# Reading a minibinder's interface with a Vibrio protein-tyrosine-phosphatase

Our starting design is a helical minibinder of 90 residues, which lays its third and fourth helices against a protein-tyrosine-phosphatase from Vibrio. The structures and outcomes described here are all computed, not measured, and real binding may differ.

Target sequence: MEKPSRPLTFKGRSTSNQTAKVPNKGGRKPRVLFLCDGKSAWSGLAASILKEKAGSFFDIYAATCNHSDHTTKKLLKKVDMESISCVEAMQLSSCNHLNYDYLIALTPSALANTKALPLHDKFIPWNIEDESYPERQINEQLNYLLSLYLYQ

Starting binder sequence: SDEEDDEIIDHMTLDDVDDIDDPDLAARLAAKIKRRSFRALARLQELRAKQDPSPANQAAIEETKAARDRYLDLFFKTMARLNELEAAQQ

This is the structural model for those sequences.
Amino acid sequence: MEKPSRPLTFKGRSTSNQTAKVPNKGGRKPRVLFLCDGKSAWSGLAASILKEKAGSFFDIYAATCNHSDHTTKKLLKKVDMESISCVEAMQLSSCNHLNYDYLIALTPSALANTKALPLHDKFIPWNIEDESYPERQINEQLNYLLSLYLYQ
Amino acid sequence: SDEEDDEIIDHMTLDDVDDIDDPDLAARLAAKIKRRSFRALARLQELRAKQDPSPANQAAIEETKAARDRYLDLFFKTMARLNELEAAQQ
């Protein structure tokens, strides 16, 4: 009869209570900004992976603080993830006016050249350092973030 | 049945989610998957709190991480599928 302390069935409380106890059910999606320094497409990679995992539950943005010639599409090809939808990073100035629920810095250098960060509720420094397998570290960090999000 | 739902989850892949056509099934599965993810997270915290560097404990940590990760991916995809099915009922 009882689900976990949060009723999660489709029917009402047992009635049939909803399984859709994600924090944004019935409200706006949380906004997530991934920020990198533009020497890589890591912010776009992180955004693309989150979109694949949970894209209907988040408003997802990727940005760089500098102009970048690196594209998410090329990085997805390099890491054998061409099948997922690509999120290209924009200049931070193009999305700096929004309020973010999560601001995620992929590296310390993402902050070094930034004059001001947009308003945000939570700042999360990932400090990704493995240039050979960034998708593995990003995937681990996203799974940890998603577990914390569900527990909140 | 409850046992049938557990059997589905035990063998379920992400691709299998696309084949769910019954929103009541999707909702039941999502609820069970979420509970499994929470149990895996709790077990992971317990194993880490031991601070036991043995190979057996490290293997248990890795297994529990993999289970949590699998259930998270299944949960979000099943919930997205449920939302699709509910929208189609409009």

On the binder's helix 3, Ala31 rests against target Thr19, Lys34 hydrogen-bonds to the backbone of target Lys21, and Phe38 lies against target Tyr151, to which its backbone also makes a hydrogen bond.

On helix 4, Lys65 and Arg68 form salt bridges with target Glu140, Asp69 and Leu72 meet target Asn143, and Asp73 pairs with target Lys53. Further along, Phe75, Phe76 and Met79 cover a hydrophobic patch made of the target's Val22, Ala54, Phe57, Leu146, Tyr149 and Leu150.

Each round makes one mutation in the binder and compares the variant with the parent sequence, meaning the best design so far.

## Helix 3 beside the target's loop

Round 1. What is your verdict on Lys34→Asn: a help, a hindrance, or neither?

Result: A severe hindrance, by prediction. The parent's lysine reaches the backbone of target Lys21, whereas with asparagine the binder cannot be placed reliably at all. Asparagine can donate a hydrogen bond too, but it is shorter and uncharged, so reach or charge may be what is missing.

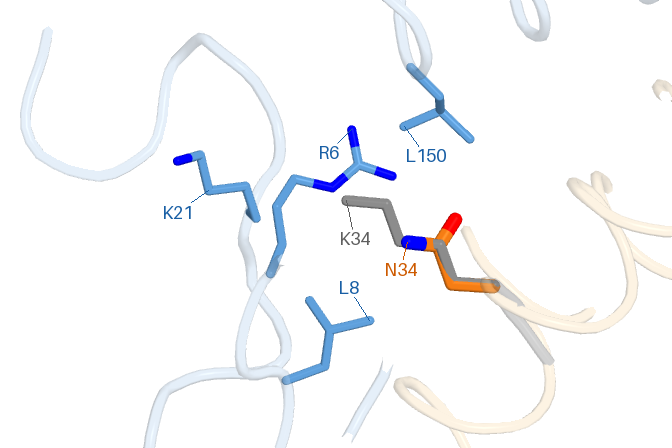
Lys34→Asn laid onto the parent's pose, with the old side chain gray, the new one orange, and target Arg6, Leu8, Lys21 and Leu150 blue. Only one of the repeated predictions is pictured each time, with dashes for its possible hydrogen bonds; the text goes by what most predictions agree on, which may be fewer bonds.

Round 2. What happens to predicted binding if we go with Lys34→Thr?

Result: It is expected to get much weaker. Again no trustworthy pose emerges, so we have no new contact to compare with the bond to target Lys21. Threonine is also short and neutral, and its branched side chain tends to suit helices poorly. We keep the lysine.

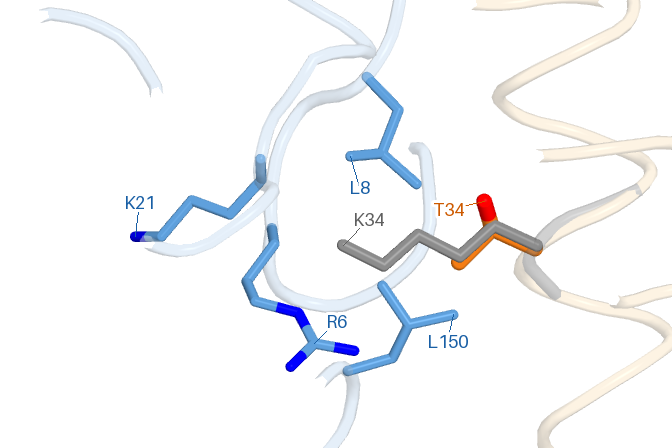
Lys34→Thr laid onto the parent's pose, near target Arg6, Leu8, Lys21 and Leu150.

## Along helix 4

Round 3. Would Glu86→Ala hurt how this binder sticks to the target?

Result: Yes, it is predicted to hurt. Near the end of helix 4, the glutamate only grazes target Lys25; alanine makes no lasting contact, and the binder moves. A loose attraction between opposite charges may be lost, though so faint a contact is a thin explanation.

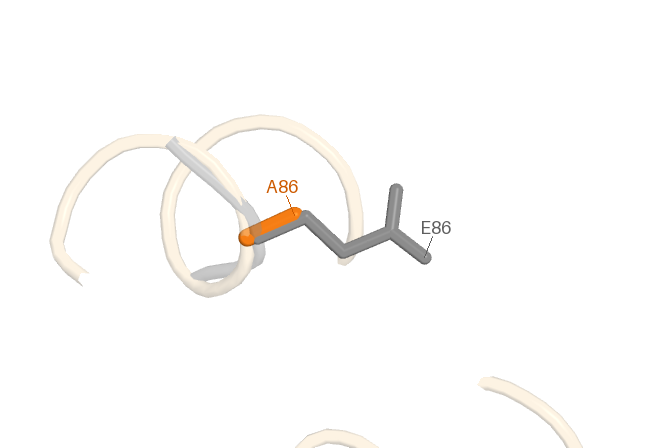
Glu86→Ala, with the parent laid onto the new pose and no target residue near enough to draw.

Round 4. How does Asp69→Tyr fare compared with the parent sequence?

Result: It fares worse in the prediction. Aspartate sits against target Asn143 and hydrogen-bonds to it. Tyrosine touches both Asn143 and Glu140 of the target, and bonds to Glu140 instead. As the binder resettles, its Arg68 gains a hydrogen bond to target Ser147, but its Leu72 comes away from Asn143. The ring may be too bulky for this polar spot.

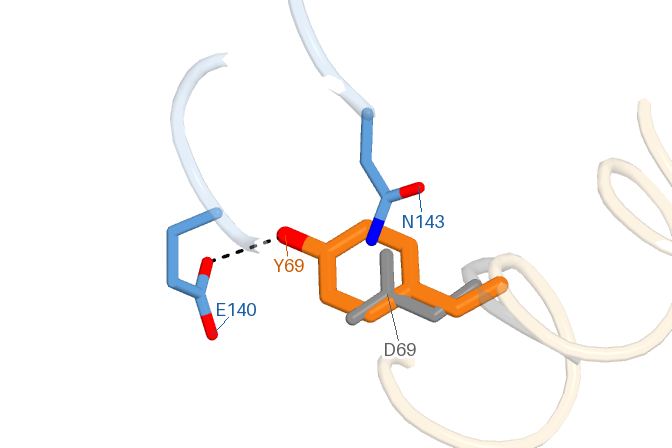
Asp69→Tyr beside target Glu140 and Asn143.

Round 5. If we introduce Ala80→Glu, should we expect the binder to improve?

Result: No, expect a decline. Alanine just brushes target Ser56 and Phe57, while glutamate bonds to the serine and leans on the ring. Locally that looks attractive, but the pose changes and binder Phe38 loses its backbone hydrogen bond to target Tyr151. That loss, or placing a charge beside a hydrophobic ring, may outweigh the gain.

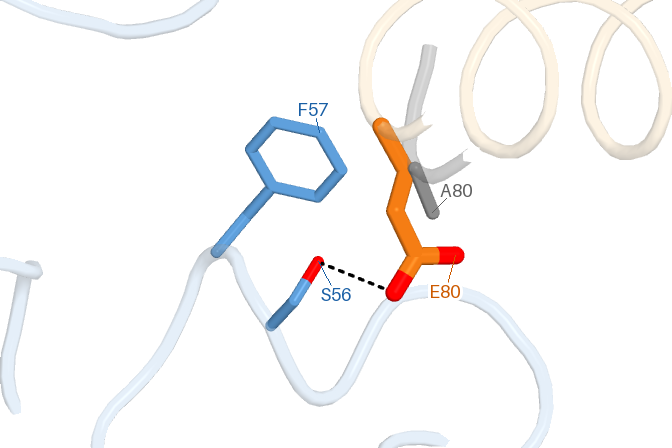
Ala80→Glu beside target Ser56 and Phe57.

## The aromatic contacts

Round 6. Does the Phe38→Tyr variant bind less well than the parent sequence?

Result: No, it is predicted to bind about as well. Either ring on helix 3 lies against target Tyr151, although with tyrosine the binder shifts and the backbone hydrogen bond disappears. This suggests that the packing matters more than that bond. The starting design remains our parent.

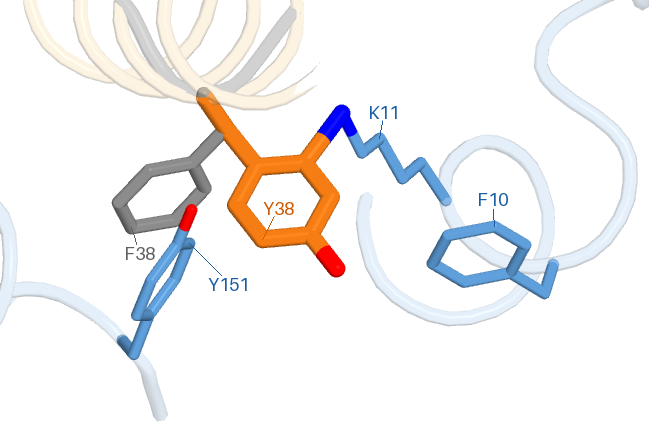
Phe38→Tyr, with the parent laid onto the new pose, near target Phe10, Lys11 and Tyr151.

Round 7. Your verdict on Phe75→Val, please: a help, a hindrance, or neither?

Result: A predicted help, and the variant becomes the parent sequence. On helix 4, phenylalanine presses on target Val22 and Leu150, while valine scarcely reaches Leu150. The binder repositions, bringing its Met79 against target Pro23 and Leu150, and its Lys34 lets go of target Lys21. Perhaps the large ring keeps the methionine from settling in: shrinking one side chain can improve a neighbour's fit.

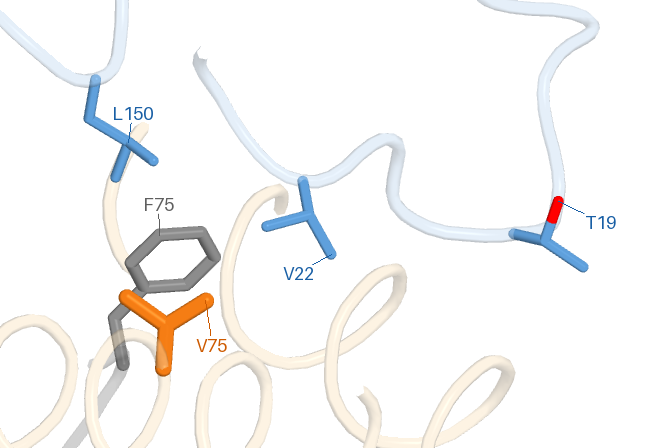
Phe75→Val with target Thr19, Val22 and Leu150.

Round 8. What happens if we go with Phe76→Trp?

Result: Predicted binding gets weaker, so Phe76 stays. Phenylalanine nestles among target Ala54, Phe57, Leu146, Tyr149 and Leu150. Tryptophan keeps all of these and adds target Pro23 and Phe58, so the contacts alone do not explain the decline. The larger ring may fit less comfortably, since touching more of the target does not guarantee a better match in shape.

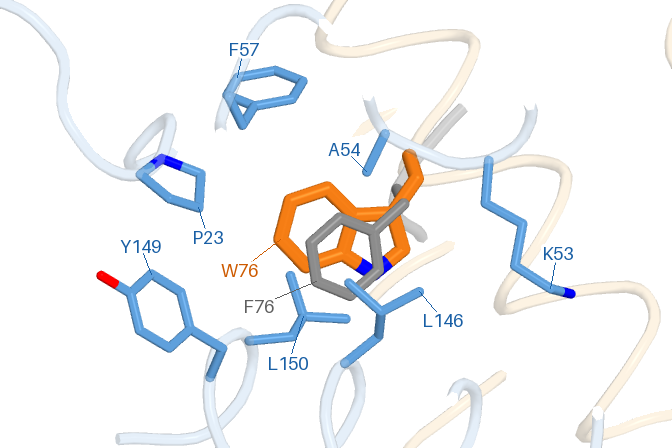
Phe76→Trp among target Pro23, Lys53, Ala54, Phe57, Leu146, Tyr149 and Leu150.

## Charged positions on the two helices

Round 9. Would Asp73→Asn hurt the binder's hold on the target?

Result: No, it is actually predicted to help, and we carry it forward. The salt bridge from helix 4 to target Lys53 becomes a hydrogen bond. Meanwhile binder Arg68 comes to lie against target Asn143, bonding to its backbone and to target Ser147. The neutral amide keeps the link to the lysine, and the benefit may come from this nearby rearrangement.

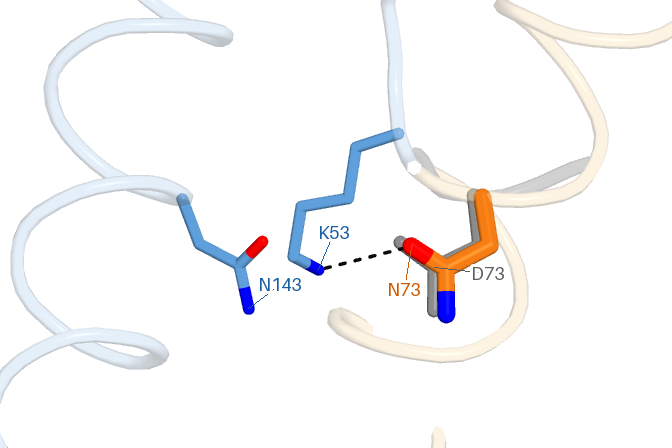
Asp73→Asn beside target Lys53 and Asn143.

Round 10. Briefly, how does Lys32→Asn fare against the parent sequence?

Result: It is computed to fare about equally, and is not kept. Neither residue at this helix 3 position holds a steady contact with the target. The same substitution is very costly at binder position 34, so the worth of a lysine seems to depend on where it points.

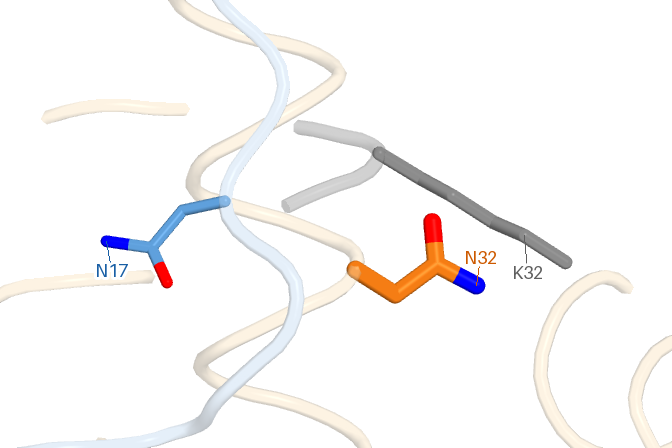
Lys32→Asn with target Asn17.

## Around the target's Leu150 and the neighbouring loop

Round 11. If we introduce Phe38→Met, should we expect an improvement?

Result: No, a decline is predicted. Methionine still touches target Tyr151, as the ring does, but the binder shifts. Its Arg68 gives up target Asn143 and Ser147 for a salt bridge with target Glu140, and its Asp69 ends up close to that same negative charge. Since tyrosine is tolerated at position 38, a rigid aromatic ring may help hold the binder's orientation.

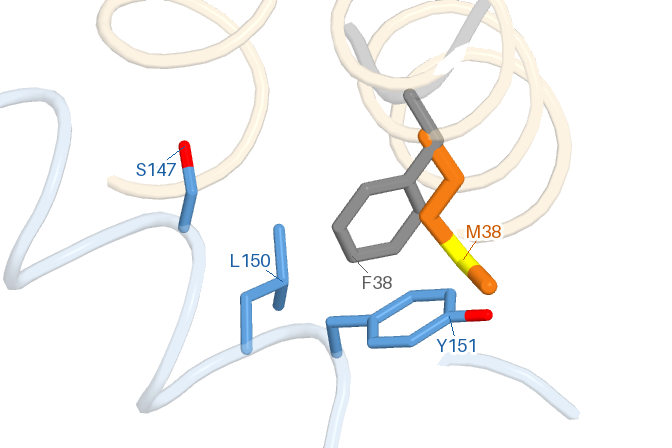
Phe38→Met beside target Ser147, Leu150 and Tyr151.

Round 12. Does Met79→Leu bind less well than the parent sequence?

Result: No, just about as well, according to the prediction. From helix 4, methionine covers target Pro23, Phe57 and Leu150. Leucine trades Leu150 for target Val22, which binder Asn83 now touches too. Either hydrophobic side chain appears to serve, and the parent keeps methionine.

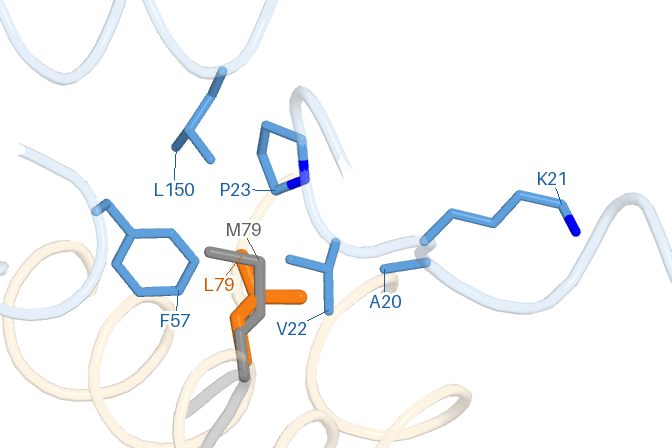
Met79→Leu with target Ala20, Lys21, Val22, Pro23, Phe57 and Leu150.

Round 13. How would you judge Lys34→Glu: a help, a hindrance, or neither?

Result: A large predicted hindrance. In the current parent, the lysine lies along target Leu150 and hydrogen-bonds to its backbone. With glutamate, no dependable placement is found. Glutamate reverses the charge and cannot donate that bond. Taken with asparagine and threonine, it points to a need for a long, positively charged donor here.

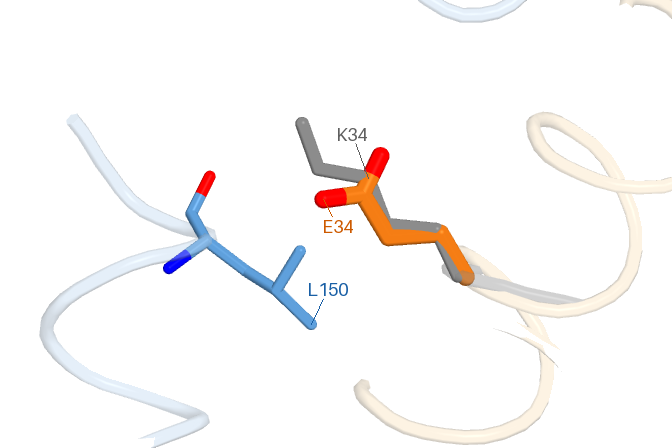
Lys34→Glu laid onto the parent's pose, beside target Leu150.

Round 14. What happens to binding with Ala31→Gly?

Result: Nothing much; the prediction is roughly unchanged. By now this helix 3 alanine has no regular partner on the target, and glycine merely skims target Ala20 in an altered pose. The methyl group seems to contribute little, and the parent stays as it is.

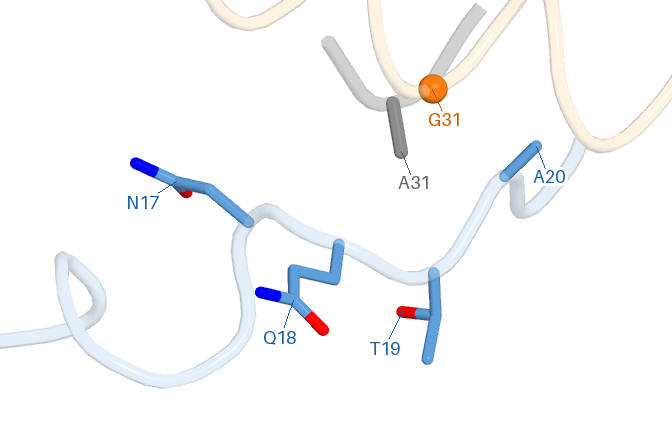
Ala31→Gly near target Asn17, Gln18, Thr19 and Ala20.

## The contact face of helix 4

Round 15. Would Arg68→Trp hurt how the binder sticks?

Result: No, it is expected to help, and it joins the parent sequence. Arginine lies against target Asn143 and bonds to its backbone and to target Ser147. As the pose adjusts, tryptophan gives up the backbone bond, keeps one to Ser147, and spreads across target Glu140, Asn143 and Tyr144. Its indole combines a broad, flat surface with a hydrogen-bond donor, which plausibly suits this face of the target's helix.

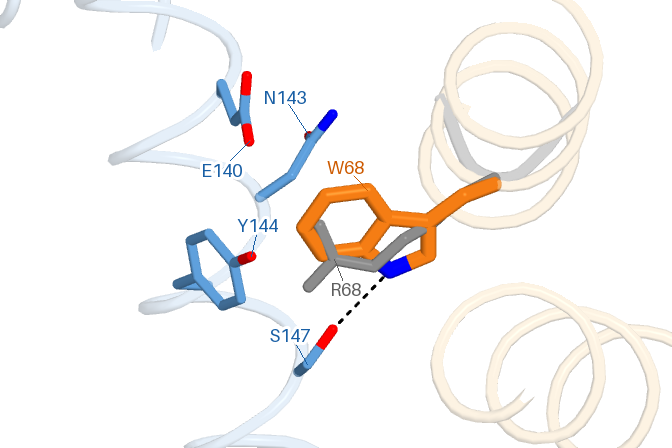
Arg68→Trp, with the parent laid onto the new pose, beside target Glu140, Asn143, Tyr144 and Ser147.

Round 16. Can you say how Ala80→Leu fares compared with the parent sequence?

Result: About equally, as modelled, so alanine stays. Alanine now rests on target Phe57, and leucine does the same from a shifted pose, reaching no new partner. Glutamate's earlier cost may therefore owe more to charge than to size, although that round uses a different parent.

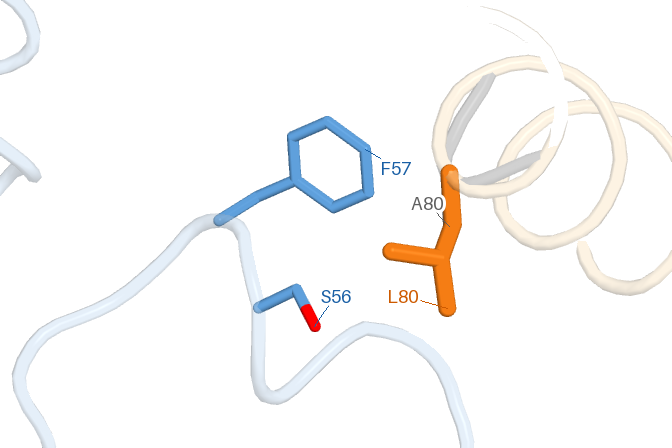
Ala80→Leu, with the parent laid onto the new pose, beside target Ser56 and Phe57.

## The approach to helix 3

Round 17. If we introduce Asp22→Asn, should the binder improve?

Result: No, expect no meaningful change. This residue sits in a binder loop, and neither the acid nor the amide engages the target consistently. The pose moves, but removing the charge brings no evident benefit, and the mutation is left behind.

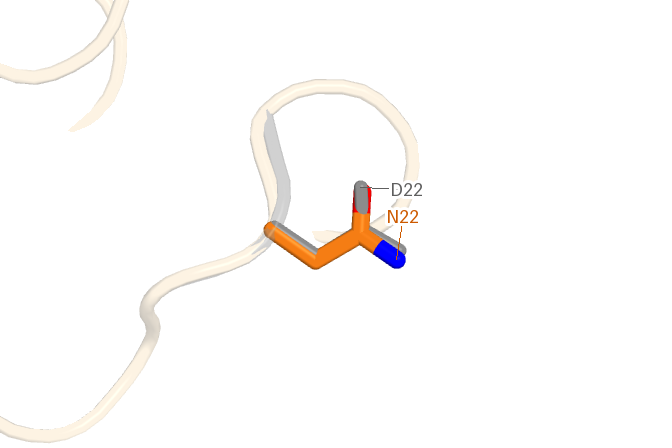
Asp22→Asn, with the parent laid onto the new pose and no target residue close enough to show.

Round 18. Does Leu25→Ile bind less well than the parent sequence?

Result: No, its predicted binding is much the same. Early in helix 3, neither isomer keeps contact with the target. Although the binder shifts, moving the side chain's branch point seems to matter little, and leucine remains.

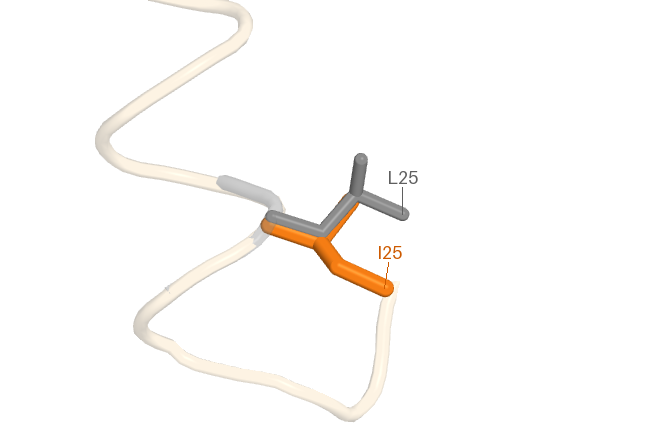
Leu25→Ile, with the parent laid onto the new pose and no target residue within drawing range.

## The whole interface

The best design overall carries Arg68→Trp + Asp73→Asn + Phe75→Val. It is predicted to be far better than the starting design, and its interface is modelled with confidence.

Final binder sequence: SDEEDDEIIDHMTLDDVDDIDDPDLAARLAAKIKRRSFRALARLQELRAKQDPSPANQAAIEETKAAWDRYLNLVFKTMARLNELEAAQQ

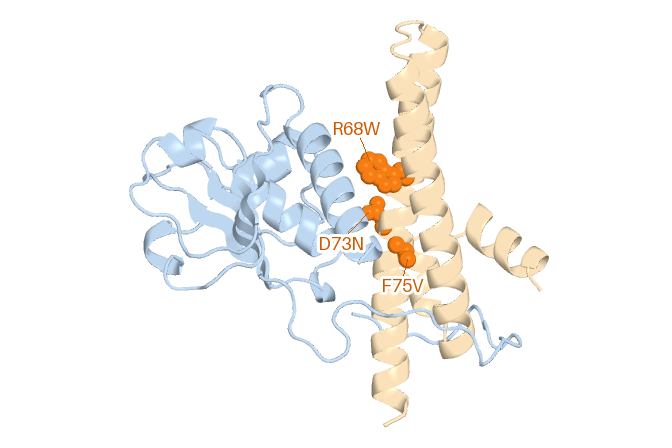
The whole final complex, with the target pale blue, the binder pale orange, and the changed side chains Trp68, Asn73 and Val75 as orange spheres.

So what does this target want from a binder? On helix 3, the predictions strongly favor lysine at position 34, lying along target Leu150 and bonding to its backbone. They also favor an aromatic ring at 38, which finishes against target Ser147, Leu150 and Tyr151. Binder Leu41 and Arg48 meet target Tyr144, and binder Arg48 and Lys65 form salt bridges with target Glu140, though no round tests these positions.

On the polar stretch of helix 4, the predictions favor tryptophan at 68, covering the target's helix and bonding to its Ser147, and a neutral amide at 73 facing target Lys53. They prefer aspartate to tyrosine at 69, where the acid ends up paired with target Lys53 and bonded to target Asn139 and Asn143.

Over the hydrophobic patch, they favor fit above bulk: a small valine at binder position 75, phenylalanine at 76, methionine or leucine at 79, and alanine or leucine at 80. The changes they advise against are a short neutral or an acidic residue at 34, methionine at 38, tyrosine at 69, tryptophan at 76, glutamate at 80, and trimming the binder's Glu86 to alanine.